Researcher: How does an antibody grip a largely helical surface where greasy side chains lie among charged and polar ones? The target is an Acinetobacter YjgF family translation initiation inhibitor.

Target: MKTTSTPRTSCLNILNPETLYNPQPFAYSHVVEVQNFRRILHIAGQGGETRDGELSAVFAEQVWQAFHNLESALHAVDATLQDVAVLRVLIVEHSVEKHTVLIEIMQQLWRNQAFPACTLIPVSGLALTTMLFEVEATAYTV

Starting Fv: VH: EVQLVESGGGLVQPGGSLRLSCAASGLTSKFYRESWVRQAPGKGLEWVSVFGIREPLDNADSVKGRFTISRDNSKNTLYLQMNSLRAEDTAVYYCARFDLGGDSAVWGQGTTVTVSS VL: DIQMTQSPSSLSASVGDRVTITCRASQSIDVFLNWYQQKPGKAPKLLIYAASKLHSGVPSRFSGSGSGTDFTLTISSLQPEDFAIYYCQELLGSNFISTFGPGTKVDIK

Computed backbone of the complex, before any changes:
Amino acid sequence: MKTTSTPRTSCLNILNPETLYNPQPFAYSHVVEVQNFRRILHIAGQGGETRDGELSAVFAEQVWQAFHNLESALHAVDATLQDVAVLRVLIVEHSVEKHTVLIEIMQQLWRNQAFPACTLIPVSGLALTTMLFEVEATAYTV
Amino acid sequence: EVQLVESGGGLVQPGGSLRLSCAASGLTSKFYRESWVRQAPGKGLEWVSVFGIREPLDNADSVKGRFTISRDNSKNTLYLQMNSLRAEDTAVYYCARFDLGGDSAVWGQGTTVTVSS
Amino acid sequence: DIQMTQSPSSLSASVGDRVTITCRASQSIDVFLNWYQQKPGKAPKLLIYAASKLHSGVPSRFSGSGSGTDFTLTISSLQPEDFAIYYCQELLGSNFISTFGPGTKVDIK
């Protein structure tokens, strides 16, 4: 069995077995292997609120802001999106349109890099009634 | 509703340069993919270059190193700088916006670029 | 890269006919596919998004179906204004490229 392995950082390798469909068009990877790390970074779920607590009514704006908040949390601990091994994505009232928005934003944030593992979970609501999106991440660094 | 108007096309000799502009008007969110798409006479649609939410993303292989996409948010205008033009670049050039949800696409009317000696 | 094909490349039909155009992707794109109509000298116009959803203002005689790799655009009763070229477009490219099919020309007899 052939497995495509892409070293992403010194402790993360992306593995997409040829026995599974190609996940790249959907902006995720099947397996992220972690070895020889010093830190595990658990980033709490990030919603789409700005620093001042404003929350857009537009789903795409919440998604973009949530990933910006994720980047900010990572930068505070000297990490980047490249150090993320796994994401969990929570979407209120999931739809094809919302899924397309998520994929496009993740494609632009990771661009030509390998994607983290990811689970998308449709939910009935989040901590605030106006929250439409939340993203949780676990990252590993040396 | 968003309207897109291209300008800057014309006749140019091989090796020359042109800058295309795409002025947008109307209310719009900033969460869309902006693209240049070209159509050679009698041919299909060919993607040329794309600008993402905050930065240029990619160019088609046929134009890499020669074309540069950029955006001036204060003027709500997308640009395509075309250098080292070749005869095969002759086409109608459209700018287009594709909402990230896939449910909307807005196209300009196009501007014609003719490359010949 | 995802390759898109369309069939037929051209067709002629009479007013009132049912017309079917197909589009095939080289790998699964789920439902991330649009259909466009382009009339001579005009920019493309969005007809169908998400494989089957009718864009606002598009006549109900247009419909789309399919998922995965095989997609169909149907015109239930062809009208004189439907003379055009029809393109499919995938929106799930990993390199930010939205690939267009080669087009299907529809001529009215």

Modeller: It must cover the greasy patches while giving buried polar groups partners. All structures here, and all verdicts on binding, are computed rather than measured. Numbering is sequential along each chain. HC and LC mark the antibody's heavy and light chains; unprefixed residues are the target's.

Researcher: HC Phe31 rests against Ala60, Glu61 and Trp64, and HC Leu57 against Gln108 and Arg111. What would you expect from HC Phe31Tyr with HC Leu57His?

Modeller: Probably much weaker binding, with no reliable pose. Both add polarity at packing positions, which may be costly.

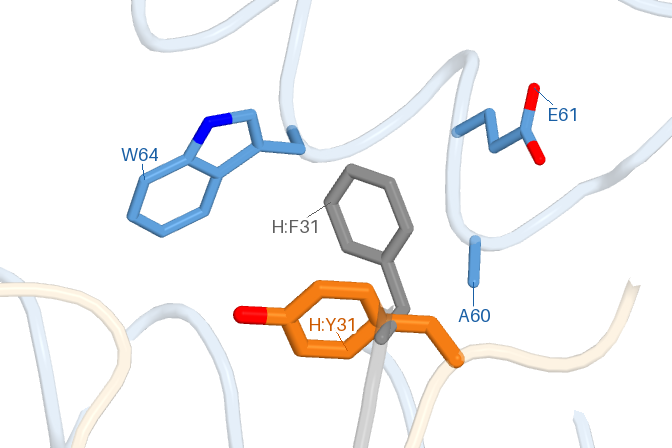
HC Phe31Tyr, overlaid on the earlier pose, near Ala60, Glu61 and Trp64, with old side chains gray, new orange and target blue. These views use one predicted model apiece and draw its polar contacts as dashes; only those that persist from model to model count as bonds in the text.

Researcher: HC Arg54 touches Trp64 and salt-bridges Glu71; LC Phe96 contacts Gln107, Gln108 and Arg111. Does HC Arg54Tyr with LC Phe96Leu outperform the start?

Modeller: No, it is predicted to underperform badly. Without a trustworthy pose, the cause is unclear.

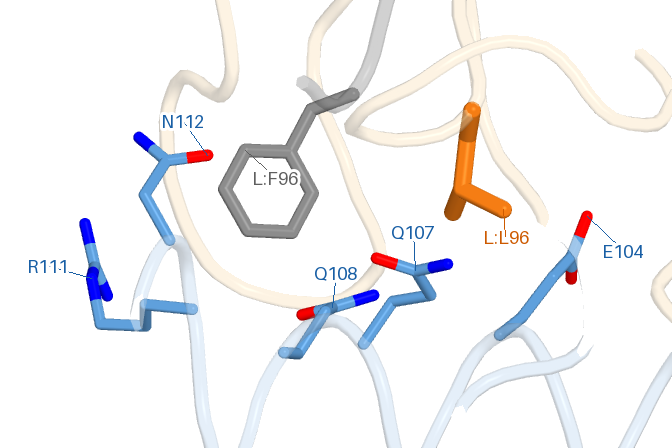
LC Phe96Leu near Gln107, Gln108 and Arg111.

Researcher: LC Leu92 meets Pro25, Phe26 and Ile103. Is the target bound less tightly after LC Leu92Asn with HC Leu57Arg?

Modeller: Yes, far less in the prediction, and the pose is uncertain. Asparagine plausibly suits that greasy patch poorly, and Arg111 may repel the new arginine.

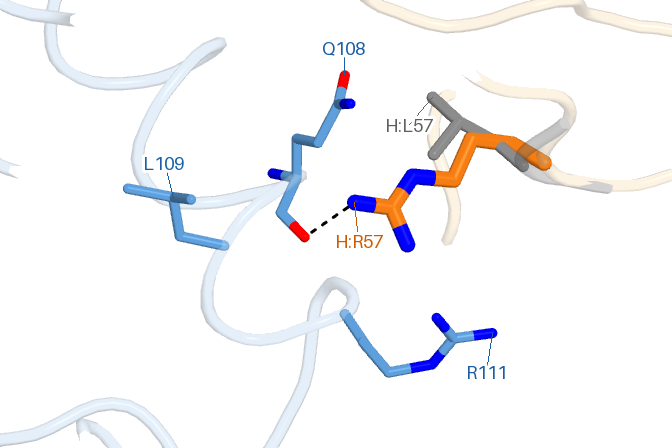
HC Leu57Arg near Gln108 and Arg111.

Researcher: What about HC Arg54Asn, giving up the Glu71 bridge, with LC Asn95Leu, where there is no steady contact?

Modeller: Probably stronger binding, so this becomes the working design. HC Asn54 keeps Trp64 and hydrogen-bonds to Gln108, while LC Leu95 reaches Arg111 and Asn112. Either could explain the gain, and the bridge appears dispensable.

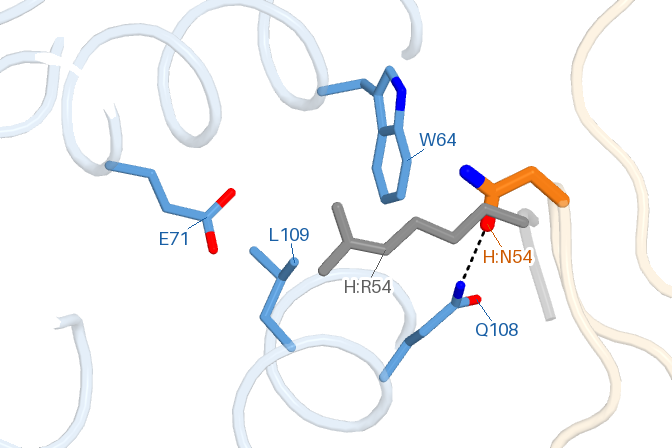
HC Arg54Asn near Trp64, Glu71 and Gln108.

Researcher: HC Arg33 salt-bridges Glu104; HC Ile53 touches Trp64 and bonds to Gln108 through backbone. Does HC Arg33Tyr with HC Ile53Gln outperform the working design?

Modeller: No, predicted binding falls sharply, with no dependable pose. Losing the charge pair or the hydrophobic cover on Trp64 could be responsible.

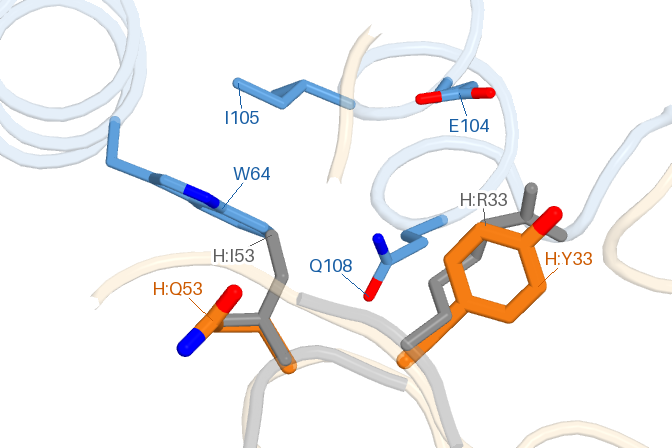
HC Arg33Tyr and HC Ile53Gln near Trp64, Glu104 and Gln108.

Researcher: HC Pro56 grazes Arg111, and LC Leu91 has no steady partner. Does HC Pro56Ala with LC Leu91His loosen binding?

Modeller: No, it is modelled as tighter, and both carry forward. HC Ala56 makes no steady contact, and HC Asn54 loses its partners. LC His91 brushes Thr100 and Glu104, polar neighbours that may prefer histidine, though such light contact explains little.

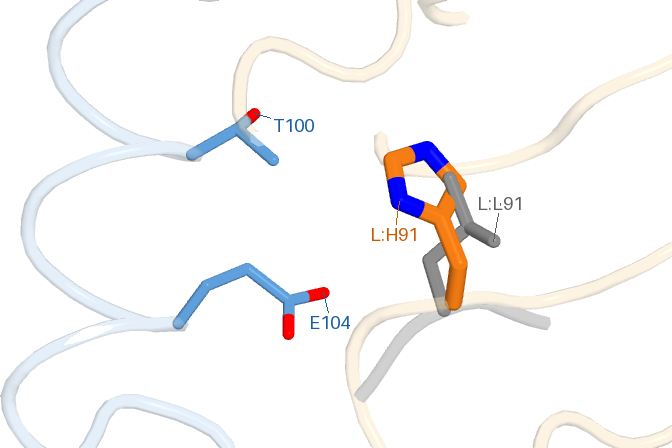
LC Leu91His near Thr100 and Glu104.

Researcher: HC Leu100 lies against Val101, Glu104 and Ile105. What would HC Leu100Val do alongside LC Leu92Ser, at the Phe26 patch?

Modeller: Probably weaken binding greatly. The valine misses Ile105, the serine holds nothing steadily, and LC Tyr49 loses Glu97. Shorter side chains seem unable to reach the hydrophobic surfaces.

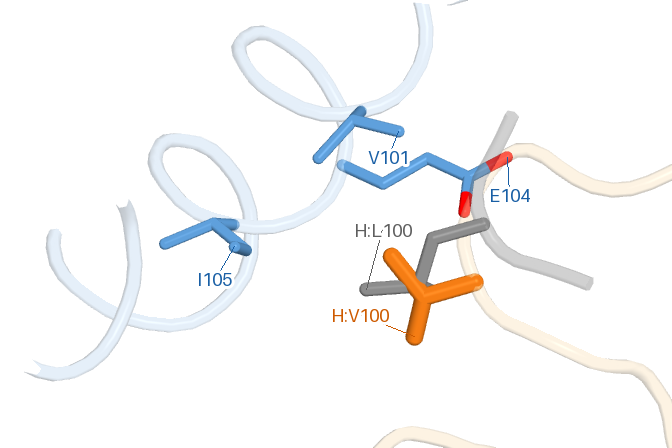
HC Leu100Val near Val101, Glu104 and Ile105.

Researcher: LC Ser94 now lacks steady contacts, and LC Leu95 touches Gln107. Does LC Ser94Pro with LC Leu95Asn outperform the working design?

Modeller: Yes, in the prediction, and it takes over. Neither new residue engages the target steadily, though HC Arg33 gains a bond to Glu104's backbone. The effect may be indirect, through loop shape.

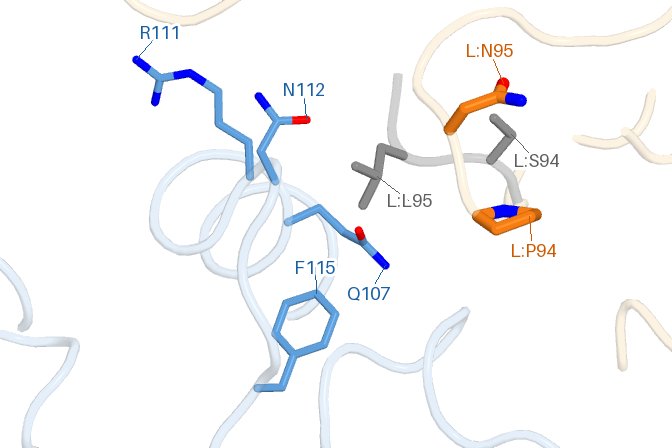
LC Ser94Pro and LC Leu95Asn near Gln107 and Arg111.

Researcher: HC Ile53 still meets Trp64 and Gln108, and HC Leu57 meets Gln108. Is binding looser after HC Ile53Leu with HC Leu57Asn?

Modeller: Yes, much looser as computed. HC Leu53 keeps its partners while HC Asn57 has none, so lost packing at HC 57 is the likelier cause.

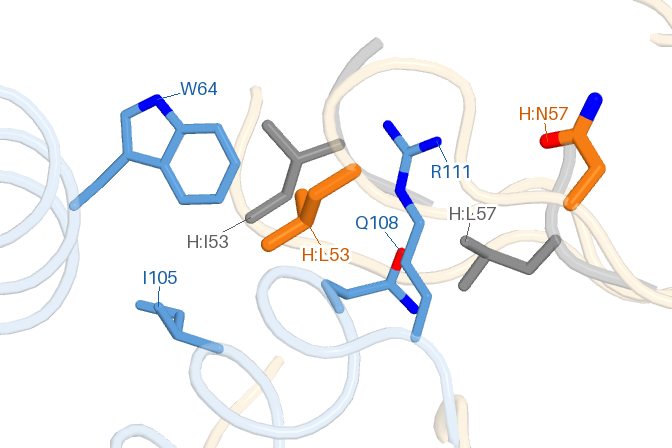
HC Ile53Leu and HC Leu57Asn near Trp64, Gln108 and Arg111.

Researcher: What do you expect from LC Phe96Gly, removing the ring against Gln107, Gln108 and Arg111, with LC Ser98Tyr, which has no steady contact beforehand?

Modeller: Probably little change, so the working design stays. LC Gly96 only skims Glu104, but LC Tyr98 lies against it and hydrogen-bonds to it, perhaps offsetting the lost ring.

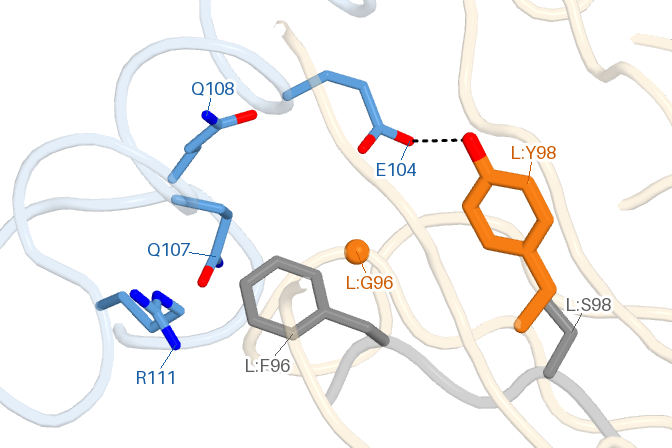
LC Phe96Gly and LC Ser98Tyr near Glu104, Gln107, Gln108 and Arg111.

Researcher: HC Gly102 grazes Thr100. Does HC Gly102Met with HC Ile53Val, beside Trp64, outperform the working design?

Modeller: No, they are predicted to perform alike, and neither mutation is kept. The valine preserves the Trp64 contact and Gln108 backbone bond, so it may suffice. The methionine settles against Thr100 without net gain.

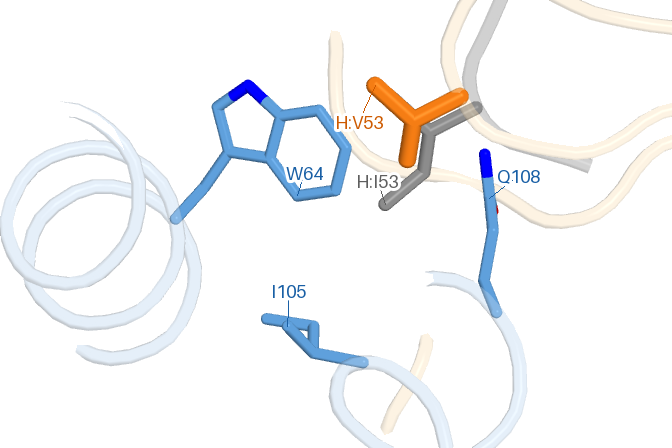
HC Ile53Val near Trp64 and Gln108.

Researcher: HC Phe31 still covers Ala60, Glu61 and Trp64, while LC Pro94 holds nothing. Does HC Phe31Met with LC Pro94Ser loosen the grip?

Modeller: No, the modelled grip tightens, giving a new working design. The methionine keeps the same partners and the serine finds none, but LC Asn95 and LC Leu92's backbone now hydrogen-bond to Gln107. A flexible methionine or a freer loop might allow closer seating.

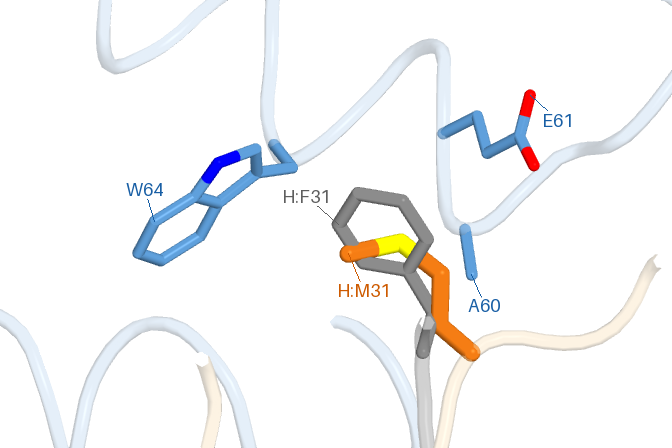
HC Phe31Met near Ala60, Glu61 and Trp64.

Researcher: HC Ala56 and HC Gly101 now make backbone hydrogen bonds to Arg111 and Glu104, respectively. What would HC Ala56Glu with HC Gly101Thr do?

Modeller: Probably weaken binding severely. Both bonds vanish, the glutamate hardly reaches Arg111, and the threonine has no steady contact. Larger side chains may disturb these close backbone approaches.

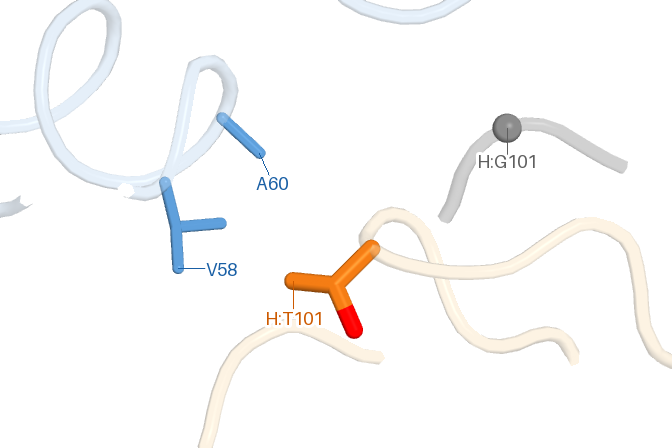
HC Gly101Thr near Val58 and Ala60, with the old binder overlaid on the new pose.

Researcher: Does HC Gly101Met, at that Glu104 bond, with HC Leu57Ile, against Gln108 and Arg111, outperform the working design?

Modeller: No, it is expected to underperform heavily, and no convincing pose emerges. HC 101 may lack room for a side chain, or isoleucine's branching may fit poorly.

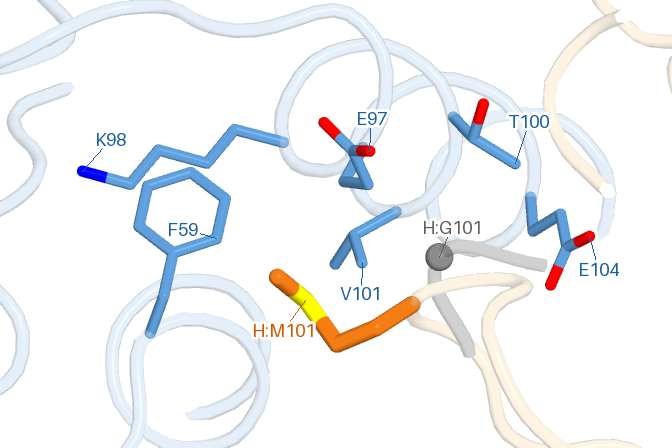
HC Gly101Met near Thr100, Val101 and Glu104.

Researcher: Is binding looser after HC Met31Phe, beside Trp64, with HC Ala56Pro, at the Arg111 bond?

Modeller: Yes, the prediction is looser. Both positions keep their partners, but LC Asn95 loses its Gln107 bond. At least one restored residue seems to shift the fit unfavorably.

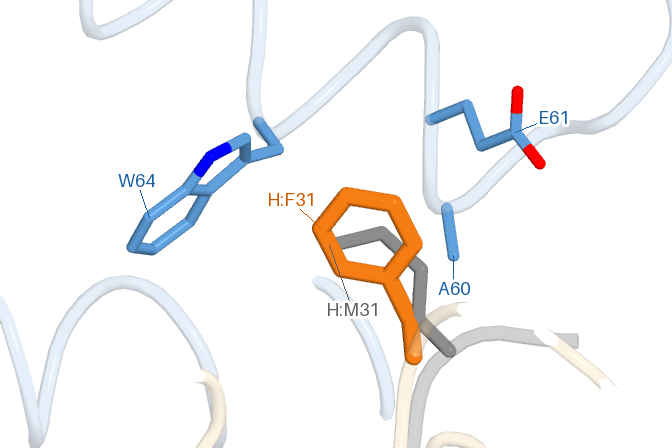
HC Met31Phe near Ala60, Glu61 and Trp64.

Researcher: Which design is best overall, and what does this target want?

Modeller: The one carrying HC Phe31Met, HC Arg54Asn, HC Pro56Ala and LC Leu91His, predicted to bind far better than the start, in a confident pose.

Final Fv: VH: EVQLVESGGGLVQPGGSLRLSCAASGLTSKMYRESWVRQAPGKGLEWVSVFGINEALDNADSVKGRFTISRDNSKNTLYLQMNSLRAEDTAVYYCARFDLGGDSAVWGQGTTVTVSS VL: DIQMTQSPSSLSASVGDRVTITCRASQSIDVFLNWYQQKPGKAPKLLIYAASKLHSGVPSRFSGSGSGTDFTLTISSLQPEDFAIYYCQEHLGSNFISTFGPGTKVDIK

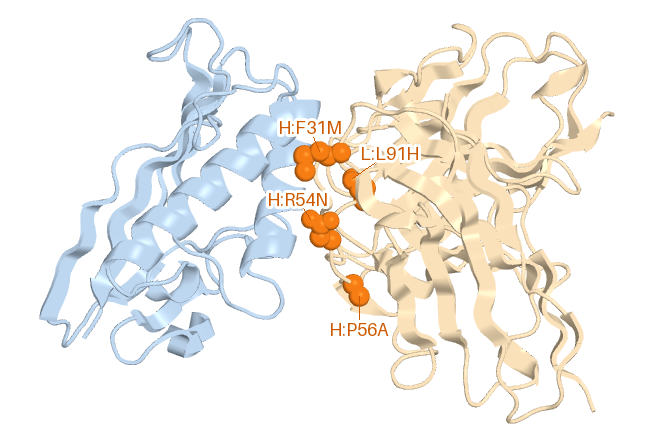
The final complex, target pale blue and binder pale orange, with changed side chains as orange spheres.

Modeller: Mutations came in pairs, so individual credit is tentative. The predictions favor hydrophobic side chains at HC 31 and HC 53 over Trp64, and leucines at HC 57 against Gln108 and Arg111, HC 100 against Ile105, and LC 92 against Ile103. LC Phe32 covers Phe26, and LC Phe96 lies across Gln107, Gln108 and Arg111.

Around this packing, they favor polar partners: HC Arg33 and LC His91 for Glu104, LC Asn95 for Gln107, HC Glu55 for Arg111, and LC Tyr49 and LC Lys53 for Glu97. They argue against shortening those leucines or making them polar, and against bulk at HC 56 and HC 101, where the backbone does the bonding.